# Side Chains at a Predicted Interface: An Antibody Fv and an Lrp/AsnC Family Regulator

The target is an Lrp/AsnC family transcriptional regulator from the TACK group; the sequence may be one domain of it.

Target sequence: MDEVDKKLLELLKHDARLSFVELGSRVGLSEAAVRRRVKRLQETGIIKRFTIDIEVGQAASALTLIAVAPSVPTSDVSAKIKDLPAVHRVYEITGQYDIAALITGTNIAEVNASIDMIRRSEGVATTNTIIILREIT

Starting antibody Fv, with VH and VL each numbered sequentially from its own first residue: VH: QVQLVQSGAEVKKPGASVKVSCKASGYTFTAYNIHWVRQAPGQGLEWMGWIKPLIGKTNYAQKFQGRVTMTRDTSISTAYMELSRLRSDDTAVYYCARTPYWYLRDSGQSSGYWGQGTLVTVSS VL: DIQMTQSPSSLSASVGDRVTITCRASQSVSKFFNWYQQKPGKAPKLLIYAASNLQSGVPSRFSGSGSGTDFTLTISSLQPEDFATYYCQQHRSRPLTFGQGTKVEIK

In silico complex, binder last:
Amino acid sequence: MDEVDKKLLELLKHDARLSFVELGSRVGLSEAAVRRRVKRLQETGIIKRFTIDIEVGQAASALTLIAVAPSVPTSDVSAKIKDLPAVHRVYEITGQYDIAALITGTNIAEVNASIDMIRRSEGVATTNTIIILREIT
Amino acid sequence: QVQLVQSGAEVKKPGASVKVSCKASGYTFTAYNIHWVRQAPGQGLEWMGWIKPLIGKTNYAQKFQGRVTMTRDTSISTAYMELSRLRSDDTAVYYCARTPYWYLRDSGQSSGYWGQGTLVTVSS
Amino acid sequence: DIQMTQSPSSLSASVGDRVTITCRASQSVSKFFNWYQQKPGKAPKLLIYAASNLQSGVPSRFSGSGSGTDFTLTISSLQPEDFATYYCQQHRSRPLTFGQGTKVEIK
């Protein structure tokens, strides 16, 4: 990944709606050259996805901290947790807890159901769930 | 009771795109993840990726990254897989599948349901 | 990627025979492991999940064992409807991967 790729990534992080022509004018490349670079960044996994941020009035989120039972590898539990329908992200962490799971649902009932699923998962010793009231961006 | 019904067979030219649909019924669509798996003629099964219909999050096999887009419409309980820049070696039967909840200690409930498959033929 | 290697690639057996199919993962998949049956022209059918748990509606002559890297599917007394291709599958790590398949044929 060269300096042009880094510049393209920074521009796209700010505004992913920029056209390949406009990106090219900002980095001194043709549209075709930009297109090839962006394709490569996607194919190599440096660009994981293009998404949008939205505010949905009934959306609910929680951060669930999970302590794993001593006899179970943390990575096995995190592999289970990441596949739950409402789990958006999983982090293996240090400290009192071993895993943090970001849970998103359309309402608090769905979030609670997901927390219950986590508690019932093999290898989960304890959980502590923090309901996210607001995300500041 | 649980059904995944896929769109019909398609014939495409190299370079085109195809979008296969998978309509779910008999269960709460957002409660289960949907996987897409393909099988070339006479070949084994190849995982393409999954979507979490509840939150819209996707995960693609690296082989298809940049060519595949998985989406869903929760109002009609339908998942979609779109594969672009088709090549002759993309000729396959494409399946959607609902996988079991293996993560529960007491997970004995059935949940391994597959669509009937959609044949996509790519020829010049 | 985790490679899943099935053995044998094919076998011939008679009704009533005990059939054993093995699957080896290139690295540990713990119990994140399934067995599927596929008949010609049909979608795969889940037989065994979590390495050893029988899916609802699957006959008790099917059983699975193993954990980590070595897994076994056993059919205790082969029936006419069991002639099919069998696939192992891991879901521990992305990409999810299948074995190459084992075709069970009439002797």

Every structure and every binding outcome below is a computer prediction; none has been measured in a laboratory.

## VH K57L with VL F33L

The first round makes two replacements, K57L in CDR-H2 of VH and F33L in CDR-L1 of VL. In terms of binding the target, the pair presumably makes the binder superior to the starting design, and it becomes the running best.

VH Lys57 packs against target His88 and hydrogen-bonds to that residue's backbone. Leu57 gives up the hydrogen bond but keeps the packing. VL position 33 has no steady target contact before or after. A nonpolar side chain may suit the packing at His88 better than a charged one, though the two replacements are not separated here.

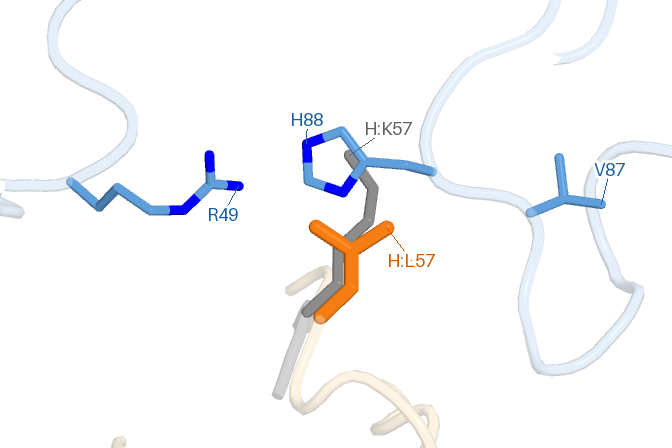
VH K57L near target Arg49, Val87 and His88, with the old side chain in gray, the new one in orange and the target's residues in blue. Each close-up shows one of several predicted models, with close polar atoms joined by dashes; the description keeps to bonds found in a majority of the models.

## VH D106G

This round replaces a CDR-H3 residue of VH, Asp106, with glycine. What D106G produces, where the target is concerned, is tighter predicted binding, so it is carried forward.

In the running best, Asp106 makes only slight contact with target Arg120, and Gly106 does no more. Elsewhere, VH Trp102 now packs on target Lys80. Opposite charges attract, so losing an aspartate beside an arginine might be expected to cost something. The prediction suggests that this pairing contributes little, but the contacts do not fully explain the gain.

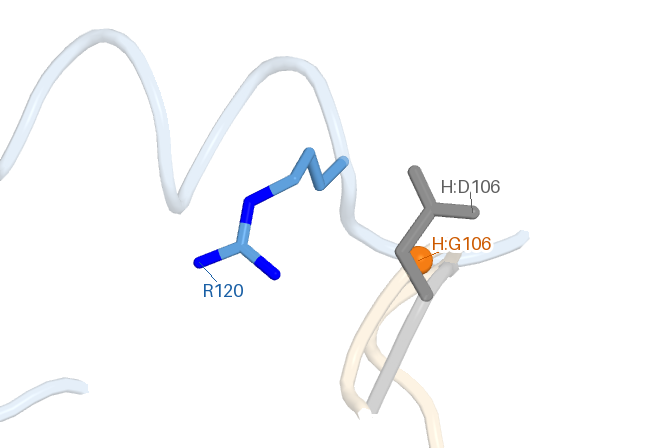
VH D106G beside target Arg120.

## VH Y103D

Here the replacement is Y103D, also in CDR-H3 of VH. Scored in silico: Y103D. Predicted verdict: loss. The running best stays as it was.

Tyr103 packs on target Lys80, Leu84 and Glu122, and its side chain hydrogen-bonds to the backbone of Lys80. A backbone-to-backbone hydrogen bond also links it to Glu122. Asp103 keeps no steady contact. Nearby, VH Leu104 no longer packs on target Met117, and VH Arg105 loses a hydrogen bond to the backbone of Arg119. The likely reason is the loss of a large aromatic surface, which the small, charged aspartate cannot replace.

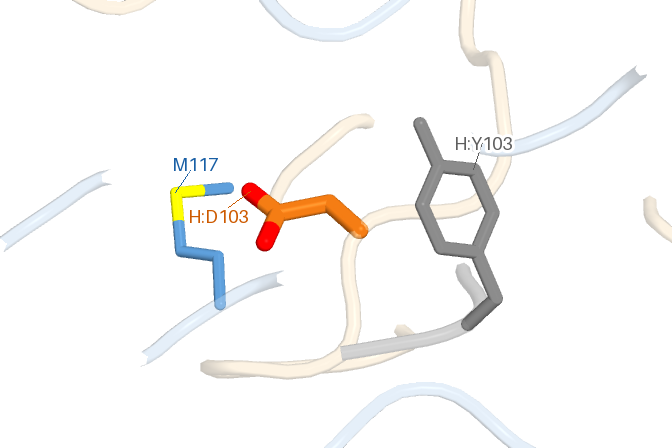
VH Y103D near target Met117, with the old binder laid onto the new pose.

## VH L57H with VH R105Y

Two VH positions change together: L57H in CDR-H2 and R105Y in CDR-H3. Per the run, the pair appears to compromise predicted binding, and it is set aside.

His57 still packs on target His88, as Leu57 does. Position 105 changes much more. Arg105 packs on target Arg120, hydrogen-bonds through its side chain to the backbone of Arg119 and Ser121, and forms backbone hydrogen bonds with Arg120. Tyr105 holds none of these. VL His91 gains hydrogen bonds to target Lys80, which evidently do not compensate. The lost contacts point toward position 105, but the pairing leaves the share of each replacement open.

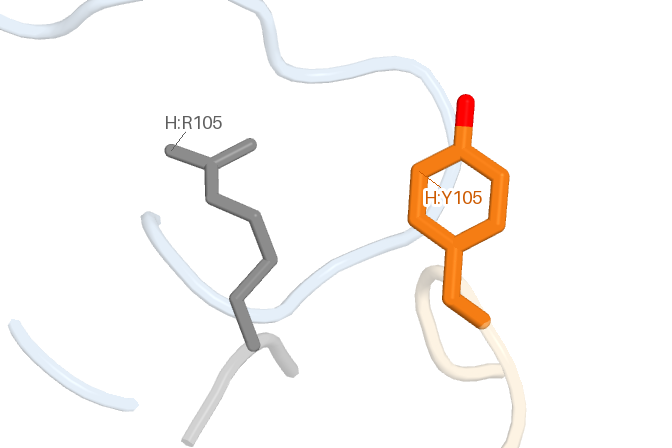
VH R105Y, with the old binder laid onto the new pose and no target residue close enough to be drawn.

## VH L54G with VH L104F

This round combines L54G in CDR-H2 with L104F in CDR-H3, both in VH. The pair is expected to weaken binding by a large margin, so the running best is unchanged.

Leu54 packs on target Pro85 and Ala86; Gly54 only grazes Thr106. Leu104 packs on Met117, Arg120 and Ser121, while Phe104 keeps only Arg120. The disturbance spreads, as VH Ile55 no longer packs on Ala86 and VH Leu57 no longer packs on His88. Glycine has no side chain with which to cover a nonpolar patch, which may account for part of the drop. How much belongs to Phe104 is unknown.

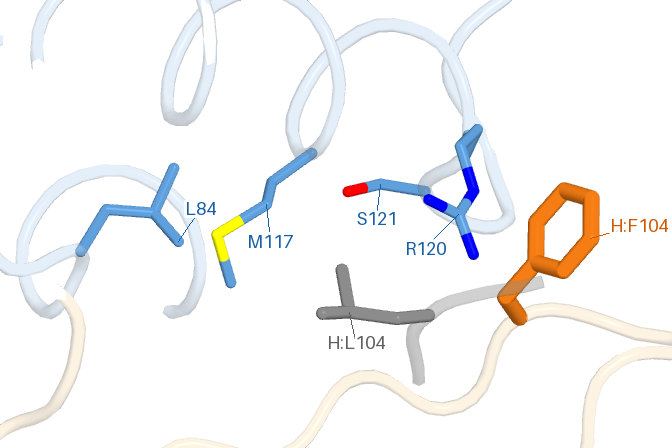
VH L104F near target Leu84, Met117, Arg120 and Ser121.

## VH A31S with VH L57Y

The replacements are A31S in CDR-H1 and L57Y in CDR-H2, both in VH. In terms of binding the target, the pair presumably makes the binder inferior to the running best, which stays in place.

Ala31 lightly touches target Pro85, and Ser31 does much the same while also reaching Met117. Leu57 packs on His88, but Tyr57 leaves that residue and merely brushes Arg49. VH Ile55 also stops packing on His88. New contacts appear, including a salt bridge between VL Arg94 and target Asp83, without rescuing the prediction. The bulkier, more polar tyrosine may fit poorly beside His88, although A31S could also contribute.

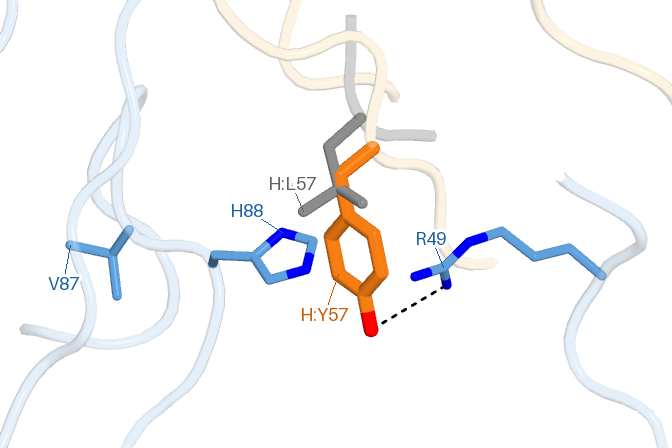
VH L57Y near target Arg49, Val87 and His88.

## VH Y101F with VH R105Q

Both replacements fall in CDR-H3 of VH: Y101F and R105Q. What they produce together, where the target is concerned, is weaker predicted binding, and neither is kept.

Tyr101 hydrogen-bonds to the backbone of target Asp83 and packs on Leu84, Pro85 and Met117. Phe101 lacks the hydroxyl and retains only a faint contact with Asp83. Gln105 loses the hydrogen bonds and packing of Arg105, leaving slight contact with Arg120 and Glu122. Removing polar groups that reach the target's backbone is a plausible cause, but the two positions cannot be ranked from this round.

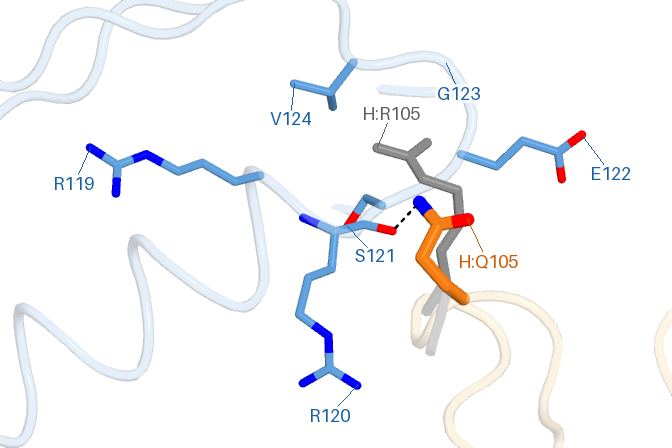
VH R105Q near target Arg119, Arg120, Ser121, Glu122, Gly123 and Val124.

## VH L54K with VH I55V

Two neighbors in CDR-H2 of VH change: L54K and I55V. Scored in silico: the pair. Predicted verdict: a large loss. The running best remains.

Before the change, Leu54 packs on target Pro85 and Ala86, while Ile55 packs on Ala86 and His88. Afterward, the modelled placement is too uncertain for its contacts to be read. Lysine puts a positive charge where a nonpolar side chain had covered proline and alanine, a reasonable suspect for the loss. The accompanying valine prevents a firm assignment.

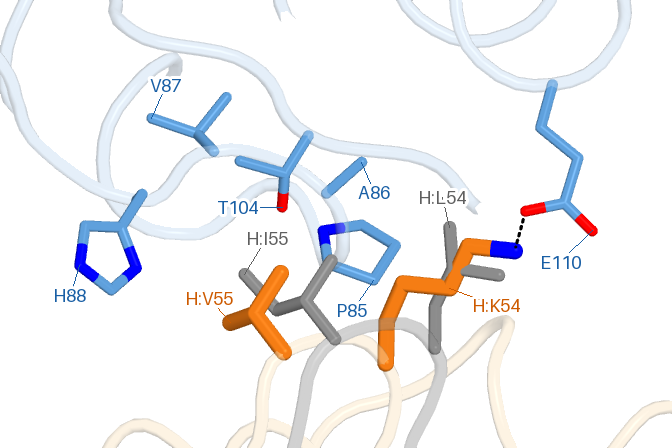
VH L54K and I55V near target Pro85, Ala86, Val87, His88, Thr104 and Glu110.

## VL S30T with VL F32W

Attention moves to CDR-L1 of VL, with S30T and F32W made together. Per the run, the pair appears to compromise predicted binding, so the loop keeps its earlier residues.

Ser30 hydrogen-bonds to target Asp76, whereas Thr30 only skims it. Phe32 packs on Asp76, Ala79 and Lys80, but Trp32 keeps only Lys80. VL Lys31 gains a salt bridge with target Glu122, and VH Arg105 gains a hydrogen bond to the backbone of Val124. These additions do not offset the predicted loss. The larger tryptophan may fit less well against this part of the target, but the effect of the threonine is not isolated.

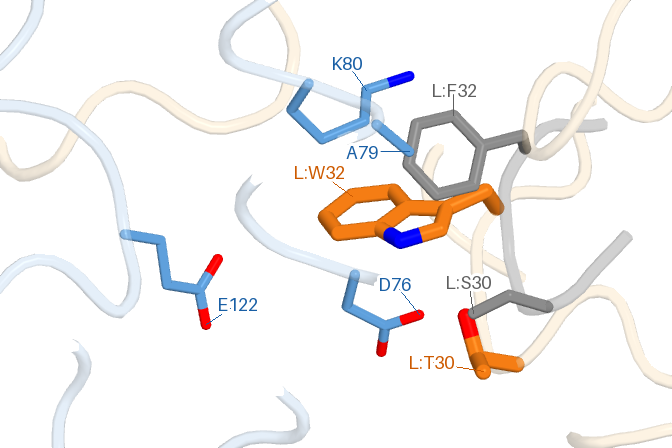
VL S30T and F32W near target Asp76, Ala79, Lys80 and Glu122.

## VL R92Y with VL R94N

This round changes two CDR-L3 residues of VL, R92Y and R94N. The pair is expected to improve binding, and both replacements enter the running best.

Arg92 packs on target Ser75, hydrogen-bonds to it and forms a salt bridge with Asp76. Tyr92 exchanges the salt bridge for a hydrogen bond to Asp76, keeps the one to Ser75, and packs on Ser75, Asp76 and Ala79. At position 94, Arg has no steady contact and Asn slightly touches Lys82. Tyrosine's combination of aromatic surface and polar hydroxyl may suit this mixed patch, though Asn94 could share in the gain.

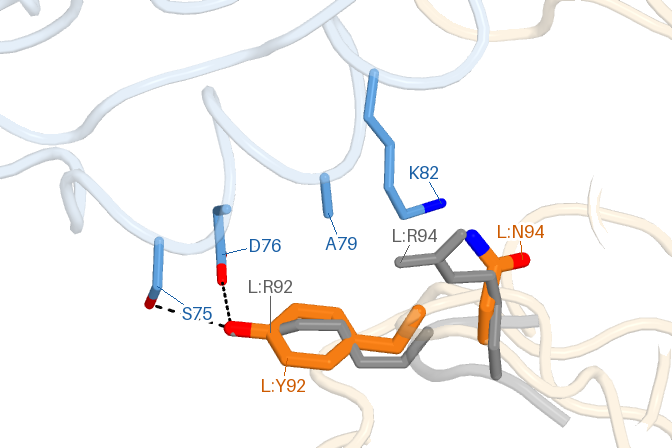
VL R92Y and R94N near target Ser75, Asp76, Ala79 and Lys82.

## VH A31S with VH Q109E

A31S in CDR-H1 appears again, now with Q109E in CDR-H3, both in VH. In terms of binding the target, the pair presumably makes the binder on par with the running best, which is retained.

Ala31 and Ser31 each make only slight contact with target Pro85. Position 109 has no steady contact with either residue. Such small changes at the interface fit a neutral prediction, although two small opposing effects could also cancel.

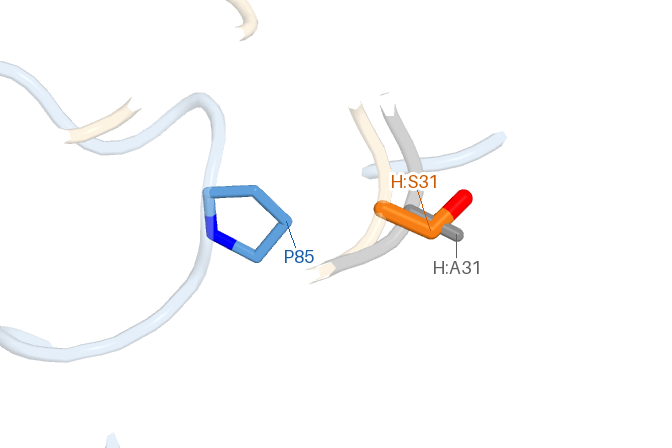
VH A31S beside target Pro85.

## VH W102Y with VH G112D

The next replacements are W102Y and G112D, both in CDR-H3 of VH. What they produce, where the target is concerned, is essentially unaltered predicted binding. The running best is not updated.

Trp102 packs on target Lys80, while Tyr102 has no steady contact. Position 112 has none before or after. Around them the loop rearranges: VH Tyr101 leaves Pro85 but packs on Lys80 and hydrogen-bonds to Ser121, while VH Tyr103 loses its hydrogen bond to the backbone of Lys80 and its packing on Leu84. The new contacts of Tyr101 may balance what is lost.

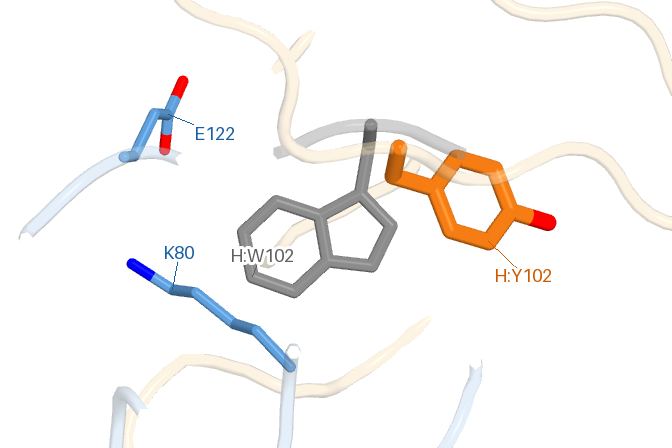
VH W102Y near target Lys80 and Glu122.

## VH I55N with VH R105K

One replacement lies in CDR-H2, I55N, and the other in CDR-H3, R105K, both in VH. Scored in silico: the pair. Predicted verdict: loss. Neither is carried forward.

Ile55 packs on target Ala86 and His88; Asn55 has only weak contacts spread across that area. Lys105 preserves the positive charge, the packing on Arg120 and the backbone hydrogen bonds there, but loses the side chain's hydrogen bond to the backbone of Arg119. Polar asparagine is probably a poor substitute for isoleucine's nonpolar packing, and the change at 105 may add to the cost.

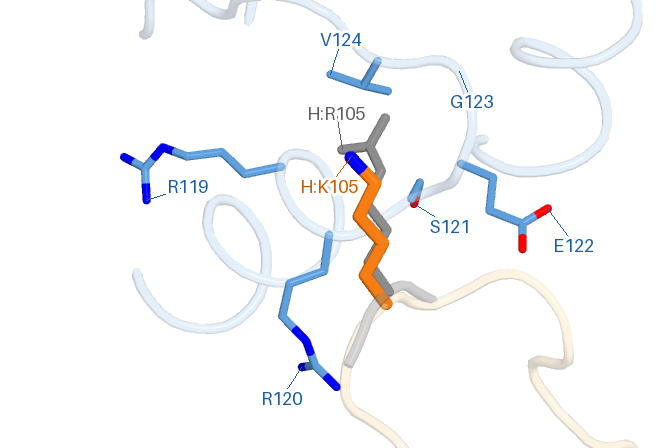
VH R105K near target Arg119, Arg120, Ser121, Glu122, Gly123 and Val124.

## VH L57Y with VL Y92W

L57Y returns in CDR-H2 of VH, this time with Y92W in CDR-L3 of VL. Per the run, the pair appears to compromise predicted binding severely, and the running best stands.

Tyr57 exchanges packing on target His88 for a hydrogen bond and packing at Arg49, and VH Ile55 again loses His88. Trp92 still packs on Ser75, Asp76 and Ala79, but lacks Tyr92's hydrogen bonds to Ser75 and Asp76. Losing those polar contacts may matter, yet the round does not divide the large loss between the two chains.

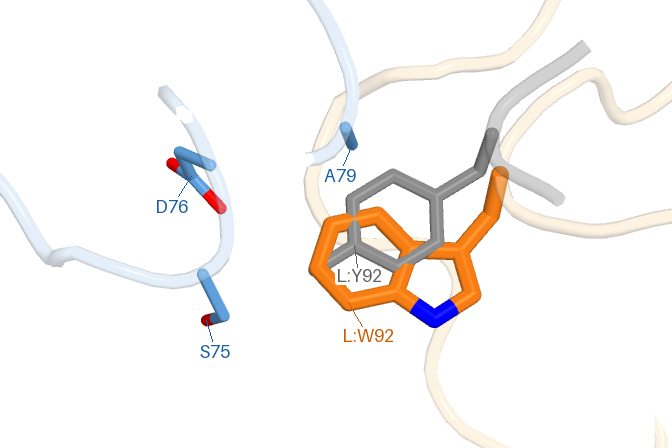
VL Y92W near target Ser75, Asp76 and Ala79.

## VH L54R with VH I55Y

The same CDR-H2 neighbors of VH change again, now as L54R and I55Y. The pair is expected to weaken binding by a large margin, so both original residues stay.

Leu54 packs on target Pro85, Ala86 and Glu110, and Ile55 on Ala86 and His88. The new pose is too unsure to support a contact-by-contact account. As with lysine earlier, a charged residue at 54 may be unsuited to the nonpolar part of this surface. Tyr55 may also contribute.

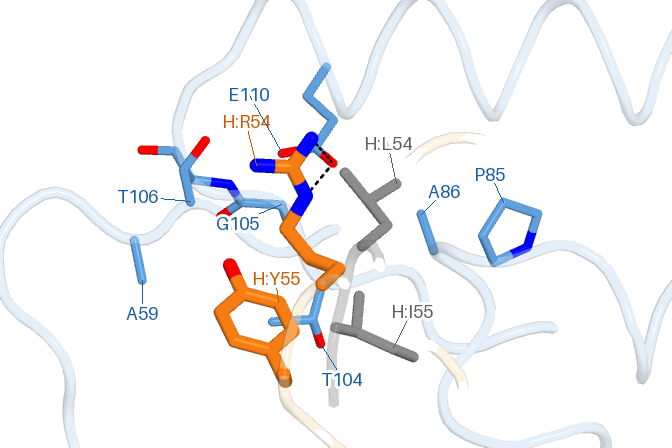
VH L54R and I55Y near target Ala59, Pro85, Ala86, Thr104, Gly105, Thr106 and Glu110.

## VH I55V

This round tests I55V in CDR-H2 of VH by itself. In terms of binding the target, I55V presumably makes the binder inferior to the running best, which therefore keeps isoleucine.

Both residues pack on target Ala86 and His88, so the listed contacts do not explain the difference. Valine is smaller than isoleucine, and may simply fill the space less well.

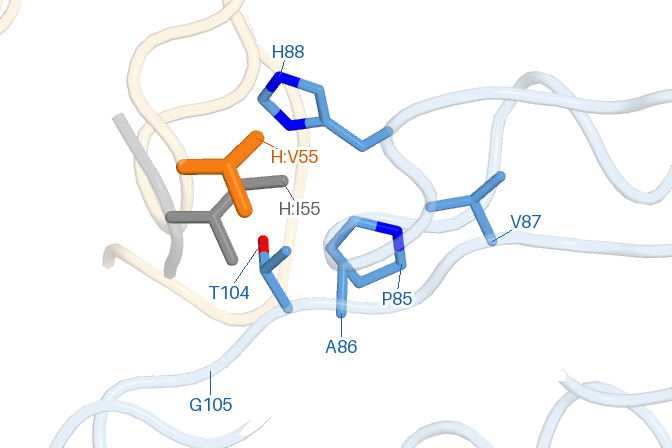
VH I55V near target Pro85, Ala86, Val87, His88, Thr104 and Gly105.

## The Overall Best

The best design carries K57L and D106G in VH, with F33L, R92Y and R94N in VL. It is predicted to bind far better than the starting design, and its modelled interface is held with moderate confidence.

Final antibody Fv, VH and VL: VH: QVQLVQSGAEVKKPGASVKVSCKASGYTFTAYNIHWVRQAPGQGLEWMGWIKPLIGLTNYAQKFQGRVTMTRDTSISTAYMELSRLRSDDTAVYYCARTPYWYLRGSGQSSGYWGQGTLVTVSS VL: DIQMTQSPSSLSASVGDRVTITCRASQSVSKFLNWYQQKPGKAPKLLIYAASNLQSGVPSRFSGSGSGTDFTLTISSLQPEDFATYYCQQHYSNPLTFGQGTKVEIK

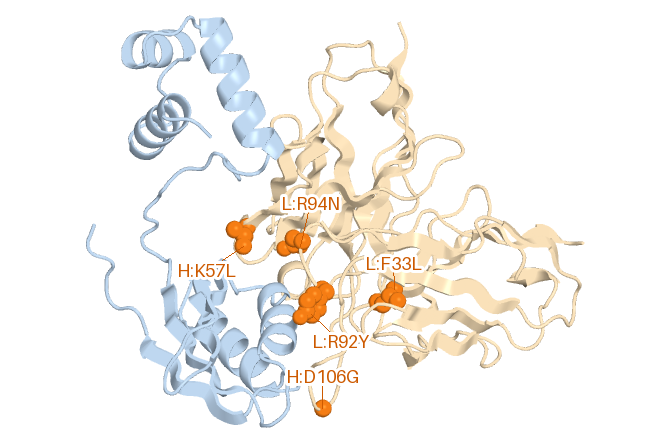
The whole final complex, with the target in pale blue, the binder in pale orange and the side chains that differ from the start as orange spheres.

## What This Target Wants from a Binder

The predictions favor a nonpolar CDR-H2 on VH facing target Pro85, Ala86 and His88. Isoleucine at 55 has the clearest support, since valine alone is predicted to weaken binding. Leucine is favored at 54, where glycine, lysine and arginine all accompany large losses, and at 57, where histidine and tyrosine accompany losses. Those results at 54 and 57 come from paired changes, so they are less certain.

In CDR-H3, Tyr103 is well supported as an aromatic contact, because aspartate alone is costly. Arg105 also looks valuable: tyrosine, glutamine and lysine all appear in losing pairs, so positive charge alone may not be enough. Tyr101 and Leu104 are sensible to keep, with similar caution. Glycine is favored at 106, despite target Arg120 nearby, while position 102 seems to tolerate tyrosine in the pair tried.

On VL, the predictions favor Tyr92, which combines packing with hydrogen bonds to target Ser75 and Asp76. Ser30 and Phe32 are preferred over the threonine and tryptophan tried together. The main things to avoid are charge or missing bulk at VH 54, polarity at VH 55, and the loss of the aromatic ring at VH 103. VH Asn33 and Lys52 hydrogen-bond to the target's backbone throughout the starting and final models, but neither is varied, so their importance remains untested.